# Side-chain swaps in a nanobody facing an HD domain-containing protein

The target is an HD domain-containing protein from Dictyobacter kobayashii (possibly one domain of it), and the binder is a nanobody; both are numbered sequentially along the chains shown.

Target: MPPLSTADYNEVKSWLPAQAYALFRTMTVADQQHSLRVCRGLQERGCREPDMLAAALLHDVGKAEGRVPFWTRPTIVLGKRLTPALLQSSVLPPEQIEGSQCARWRRSLSYAWYHAEVGALLAAAAGLSERSVLYIRTHHQPHGPAAELHQVDEVS

Starting nanobody: QVQLVESGGGSVQAGGSLRLSCAASGYTFSEGVMAWFRQAPGKGDERVAVIAAGFGYANYADSVKGRFTISQDNAKNTVYLQMNSLKPEDTALYYCASEDVDEDDANFYNWGQGTQVTVSS

The predicted pose of the binder on its target:
Amino acid sequence: MPPLSTADYNEVKSWLPAQAYALFRTMTVADQQHSLRVCRGLQERGCREPDMLAAALLHDVGKAEGRVPFWTRPTIVLGKRLTPALLQSSVLPPEQIEGSQCARWRRSLSYAWYHAEVGALLAAAAGLSERSVLYIRTHHQPHGPAAELHQVDEVS
Amino acid sequence: QVQLVESGGGSVQAGGSLRLSCAASGYTFSEGVMAWFRQAPGKGDERVAVIAAGFGYANYADSVKGRFTISQDNAKNTVYLQMNSLKPEDTALYYCASEDVDEDDANFYNWGQGTQVTVSS
């Protein structure tokens, strides 16, 4: 994947506090490029809300550990659109994931929800607003507080 | 002026370990971004490890995940790369880079000259 240009990184810095920008730089180049596309996609739809744009740039920062298998993202997205309550009931709390005898599919689903929570905690520590943190925590929810972010993330 | 000096490279048999060091002057690691890159013969640069020093939060390339560990010692203003279970494909020039996240120019990485790592089979 080609790296972001100087202009691309300056654009990212314009939306993020310094420590949040540091977190952005820890993401893979592919994730950086994806997150910038989501940020730009929101702007193309008329979104000017700084908290949503900052959230777009960091929404995937919590997946760096590789504990979220690639296939779980479509399952979470589809489940939230069709049966959100069922999806939430299937997710284990972070402290129970590694010590449980749960099915592999439930473990993978739980890590995807954990990934959003880890990202939200990192974003909060990096100085993002409570609204940005909420957007990151809920970005998998098709009709939640971050619904517009979710929609753009789905097509980016 | 920011200056980065790498050390710890050398030759090692496959399966061995090395620890690289990157000492900085003119820049304080505790609030910036530090990364280790490598350039293998005939290949482009690969970012193998990165750390957001303010958080101690690190990320790794898939090719080295589980084998390499980036860490920092703020008292010595130094970043390390512990490389375990080395493979011949890890042979490369390893260099560190830093970015001061408070600078206006986001693409200004300060670069060291590098240290050679050679892994024989």

Structures and binding effects here are all computed from models, and nobody has yet tested them at the bench.

## Trial 1: E to D at position 103, D to G at position 105

This pair of CDR3 swaps is predicted to destabilize the complex by a large margin, so the parent sequence stays as it is. In the parent, the backbone of binder E103 hydrogen-bonds to target K13, while binder D105 sits lightly against target N10. The model finds no reliable placement for the variant, so its new contacts can't be read. The first swap keeps the negative charge and only shortens the side chain. The second removes a charged side chain altogether, which may be the costlier change, though the two were not separated.

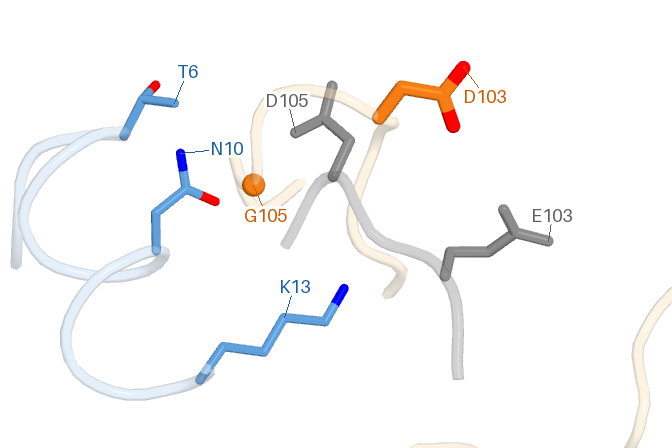
Binder swaps E103D and D105G near target T6, N10 and K13, with the old side chains in gray, the new ones in orange and the target's residues in blue. Each close-up shows one of several predicted models, with close polar atoms joined by dashes; the description keeps to bonds found in a majority of the models.

## Trial 2: V to W at position 33, A to D at position 106

Together these swaps are predicted to be very harmful, and the parent sequence is kept. Binder V33, in CDR1, rests against target A22 and R25. Binder A106, in CDR3, sits against target Y9 and N10 and also makes a backbone hydrogen bond to N10. The variant has no dependable modelled position, so what replaces these contacts is unknown. Tryptophan is far larger than valine, and a likely reason is that the space beside A22 and R25 can't take it. The aspartate at 106 could share the blame.

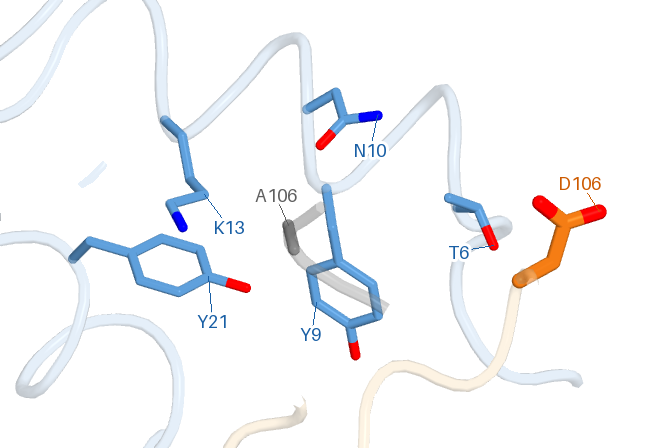
Binder swap A106D, with the variant laid onto the earlier design's pose, near target T6, Y9, N10, K13 and Y21.

## Trial 3: D to Y at position 104, N to V at position 107

The modelled interface deteriorates badly with these two swaps, and the parent sequence does not change. Neither original residue does much visible work: binder D104 lies at the edge of target N10 and K13, and binder N107 just reaches target T6. Again the variant can't be placed with confidence. One plausible reason is charge, since D104 is negative and K13 positive, and tyrosine gives up that attraction. The swap from polar asparagine to greasy valine came at the same time, so its share is unknown.

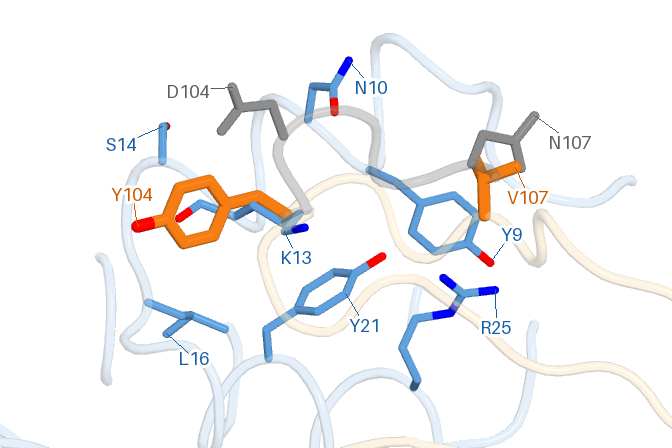
Binder swaps D104Y and N107V, with the variant laid onto the earlier design's pose, near target residues including N10, K13, Y21 and R25.

## Trial 4: G to E at position 54, F to M at position 55

These neighboring CDR2 swaps are predicted to be harmful, though less severely than the earlier pairs, and the parent sequence stands. On paper the contacts look like a fair trade. Binder E54 gains a hydrogen bond and closer contact with target Q19, which G54 only grazed. Binder M55 gives up Q19 but keeps target L23, A125 and A126, and adds L122. The contacts therefore don't explain the loss. A tentative reading is that position 54 doesn't suit a large, charged side chain, even one that finds a partner.

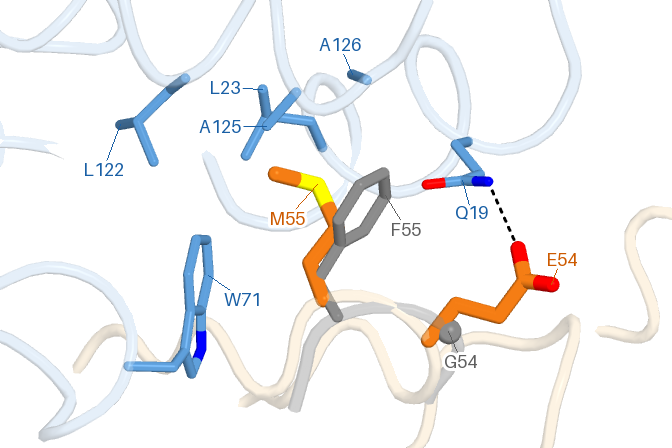
Binder swaps G54E and F55M near target residues including Q19, L23, L122, A125 and A126.

## Trial 5: V to L at position 101, D to L at position 104

Two leucines in CDR3 are predicted to destabilize the complex strongly, so the parent sequence is retained. Binder V101 is well embedded: it lies against target A18, Y21 and A22, and its backbone hydrogen-bonds to target K13. Binder D104 is again the peripheral residue near N10 and K13. No trustworthy arrangement emerges for the variant. Leucine is as greasy as valine but larger, so a crowded fit at 101 is a reasonable guess. The simultaneous loss of charge at 104 leaves that unproven.

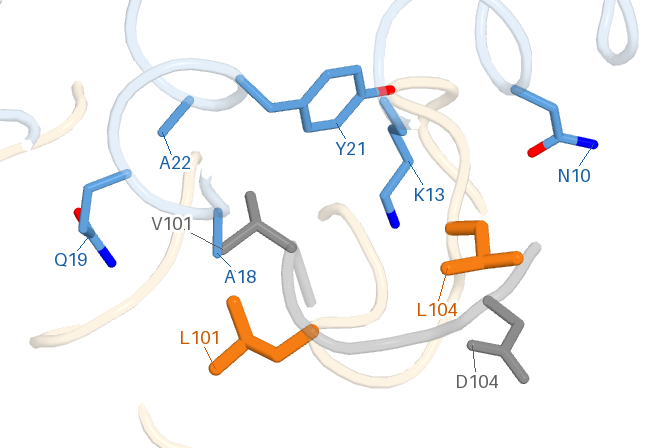
Binder swaps V101L and D104L, with the variant laid onto the earlier design's pose, near target residues including K13, A18, Y21 and A22.

## Trial 6: Y to F at position 57, D to E at position 102

This pair is predicted to be harmless, with about the same result as before; the parent sequence is not replaced. Binder Y57, in CDR2, touches target L23, T26, A64 and L122, and its side chain hydrogen-bonds to the backbone of target V61. Phenylalanine has no hydroxyl, so that bond goes, while the other four contacts remain. Binder E102 keeps the charge of D102 and still only skims A18, now with Q19 as well. The inference is that the bond to V61 contributes little overall.

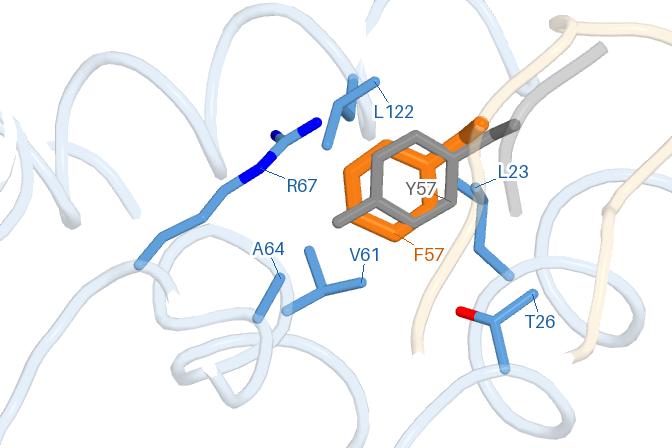
Binder swap Y57F near target residues including L23, T26, V61, A64 and L122.

## Trial 7: Y to H at position 57, N to G at position 107

With these swaps the modelled interface improves plainly, and the variant becomes the new parent sequence. Binder H57 keeps target L23, T26 and L122 but loses A64 and the hydrogen bond to V61's backbone. In CDR3, binder N107 had only grazed target T6, whereas the backbone of G107 hydrogen-bonds to target Y21. That new bond may be part of the gain, since the contacts at 57 shrink rather than grow. Still, the swaps arrived together, and neither can be credited alone.

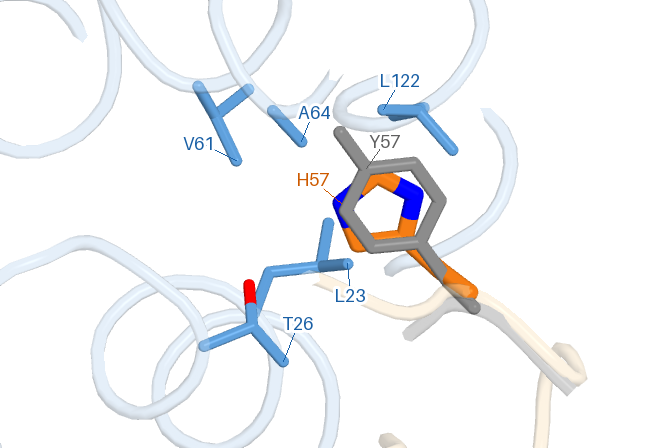
Binder swap Y57H near target L23, T26, V61, A64 and L122.

## Trial 8: G to A at position 54, E to A at position 103

Measured against the new parent sequence, these two alanines are predicted to stabilize the complex clearly, and they are carried forward too. Binder A54 stays at the fringe of target Q19, as glycine did. Binder A103 keeps the backbone hydrogen bond to target K13, which suggests that the glutamate side chain was not needed for it. Nearby, binder D105 gains a hydrogen bond to target N10, while binder A106 loses side-chain contact with N10 and K13, and binder Y109 loses a hydrogen bond to target R25. This mixed balance doesn't show which swap helps.

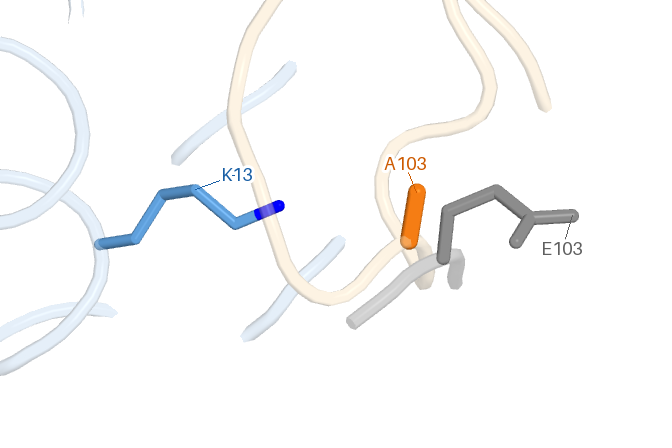
Binder swap E103A near target K13, with the old binder laid onto the new pose.

## Trial 9: D to E at position 102, A to P at position 106

Nothing much changes in the prediction here, and the parent sequence carries on. Binder E102 still brushes target A18 but no longer K13. Binder P106 loses the backbone hydrogen bond to target N10, yet its side chain now lies against target T6, Y9 and N10. Binder D105 also loses its hydrogen bond to N10. A reasonable inference is that proline's wider contact roughly pays for the missing bonds.

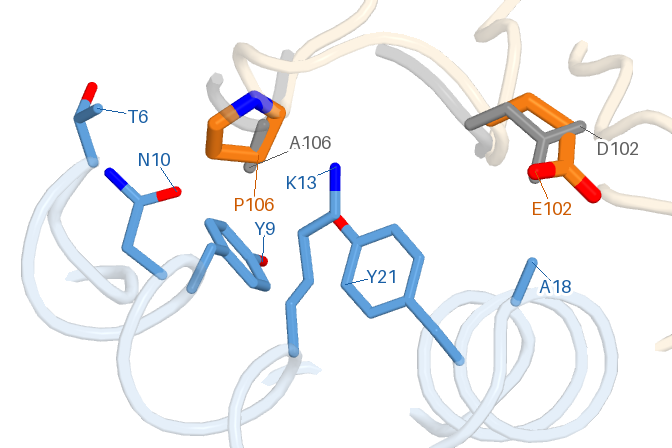
Binder swaps D102E and A106P near target residues including T6, Y9, N10, K13 and A18.

## Trial 10: F to L at position 55, F to G at position 108

These swaps are predicted to be harmless, leaving the result level and the parent sequence in place. Binder L55 lets go of target Q19 but holds L23, A125 and A126, probably because leucine is still greasy enough for that patch. Binder F108 had only a slight touch on target R25, and G108 has none. Around them, binder A54 moves against Q19, A106 regains N10, and the backbone of G107 bonds to Y21, while D105 loses its bond to N10.

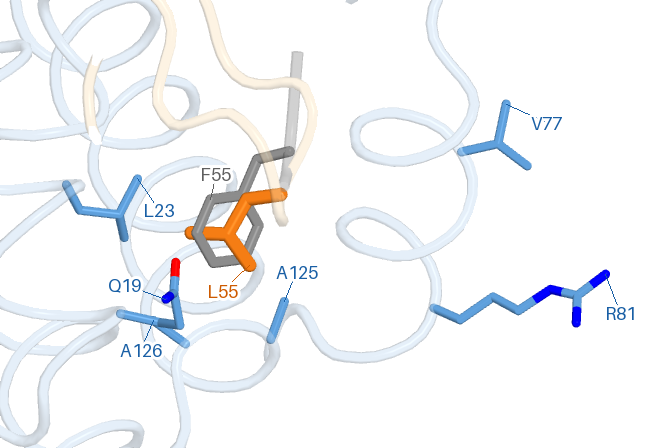
Binder swap F55L near target residues including Q19, L23, A125 and A126.

## Trial 11: F to H at position 55, G to S at position 56

This CDR2 pair is predicted to be harmful, so the parent sequence remains. Binder H55 keeps the same target neighbors that leucine kept, L23, A125 and A126, and likewise loses Q19. Position 56 has no steady target contact before or after. Elsewhere, binder A106 gains contact with target N10 as D105 loses its bond there. Since the contacts at 55 match leucine's, polarity is the likelier difference: histidine is a poorer match for a greasy patch. Serine's effect at 56 can't be excluded.

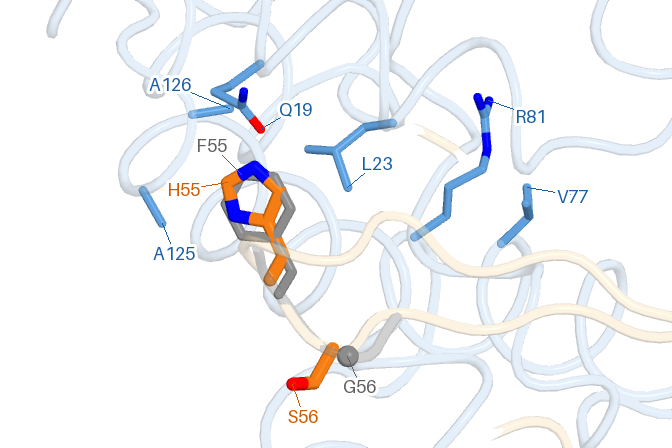
Binder swaps F55H and G56S near target residues including Q19, L23, A125 and A126.

## Trial 12: E to D at position 31, F to Y at position 55

The complex is predicted to be strongly destabilized by this pair, and the parent sequence is unchanged. Binder E31, in CDR1, makes a backbone hydrogen bond to target Q19; D31 has no steady contact with the target. Binder Y55 still reaches Q19, A125 and A126 but loses L23. The lost anchor at 31 is one plausible cause, but tyrosine's added hydroxyl on a greasy surface may matter as well.

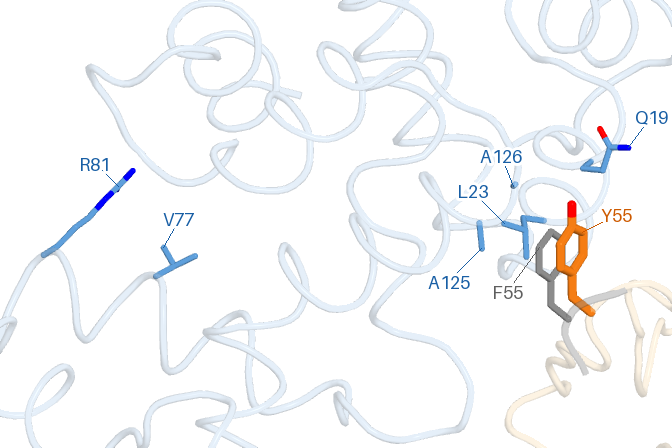
Binder swap F55Y near target residues including Q19, L23, A125 and A126.

## Trial 13: A to S at position 54, A to P at position 106

The outcome is about even, so these swaps are predicted to be harmless and the parent sequence holds. Binder S54 gains a hydrogen bond to target Q19. Binder P106 behaves as it did before, trading its backbone bond to target N10 for contact with T6, Y9 and N10. Binder E99 also comes against target R25, and D105 loses its bond to N10. The extra bond to Q19 seems to bring little net benefit, perhaps because it lies at the fringe.

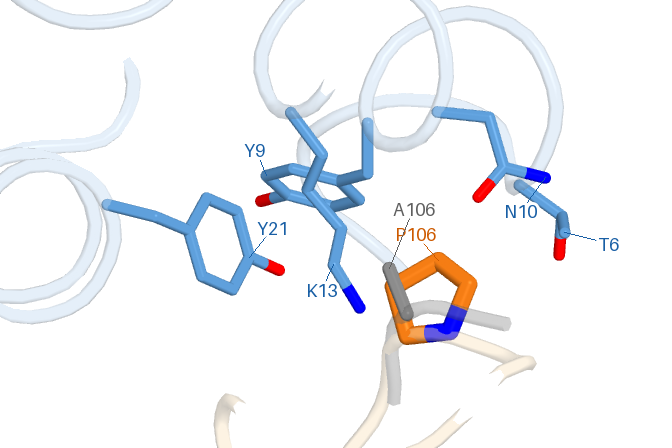
Binder swap A106P near target T6, Y9, N10, K13 and Y21.

## Trial 14: D to E at position 100, D to W at position 104

The modelled interface deteriorates with these CDR3 swaps, and the parent sequence is kept. Binder E100 loses the faint touch that D100 had on target K13. Binder W104 stays near target N10 but no longer reaches K13. Binder A106 gains contact with N10, and D105 loses its hydrogen bond there. Glutamate preserves the charge at 100, so the charge lost at 104 is the more likely problem, though this remains an inference.

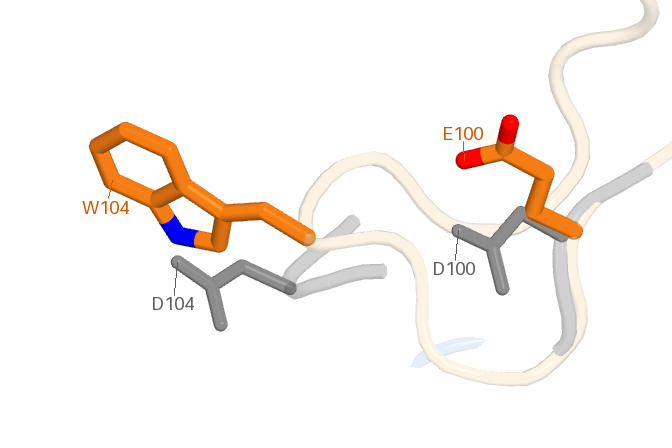
Binder swaps D100E and D104W, with no target residue close enough to be drawn.

## Trial 15: A to S at position 52, D to L at position 105

These swaps are predicted to be severely harmful, and the parent sequence stays. Binder A52, in CDR2, sits against target A22; S52 loses that contact and only skims L23 and T26. Binder L105 has no steady target contact, so the hydrogen bond from D105 to target N10 is gone. That bond also vanished in several harmless trials, so its loss alone is not a sufficient explanation. Serine's polarity where alanine met A22 may add to the cost.

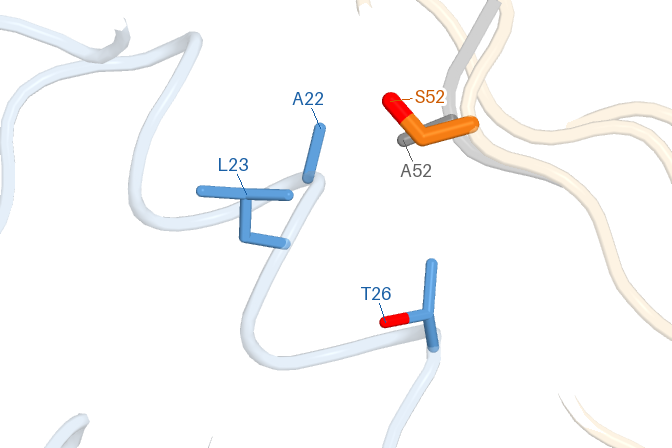
Binder swap A52S near target A22, L23 and T26.

## The final design

The best design is the parent sequence left by trial 8, with A54, H57, A103 and G107. It is predicted to be far better than the starting nanobody, and its modelled interface is confident. It includes a hydrogen bond from binder H57 to target E65.

Final nanobody: QVQLVESGGGSVQAGGSLRLSCAASGYTFSEGVMAWFRQAPGKGDERVAVIAAAFGHANYADSVKGRFTISQDNAKNTVYLQMNSLKPEDTALYYCASEDVDADDAGFYNWGQGTQVTVSS

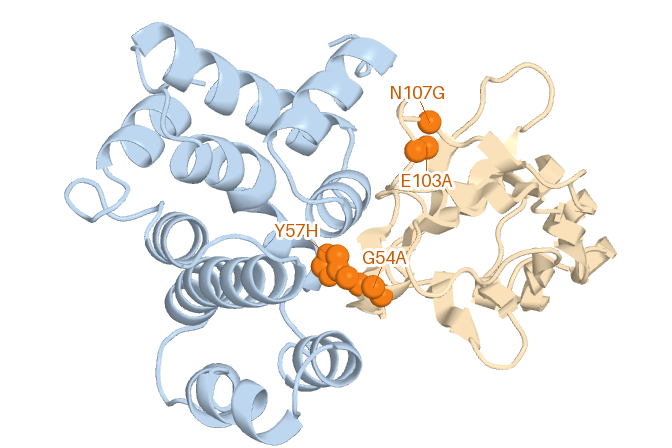
The whole final complex, with the target in pale blue, the binder in pale orange and the side chains that differ from the start as orange spheres.

## What this target wants from a binder

The predictions favor a greasy side chain at binder position 55, over target L23, A125 and A126. Phenylalanine and leucine do well there, while histidine, tyrosine and methionine all came with losses, each alongside another swap. Small residues suit position 54, and glutamate is best avoided. Position 57 tolerates phenylalanine, and histidine belongs to an improving pair.

Compact residues look safest at 33, 52 and 101, near target A22, although each was tested only once and in company. In CDR3, keep aspartate at 104 and 105: every replacement came with a loss, never in isolation. Alanine at 103 and glycine at 107 both sit in improving pairs, while proline at 106 is neutral and aspartate there is a risk. Keeping E31 also looks prudent.

Binder R47, V50, N59 and E99 were never varied. Their modelled contacts, including the salt bridge from E99 to target R25, are a reason to keep them, not proof that they are essential.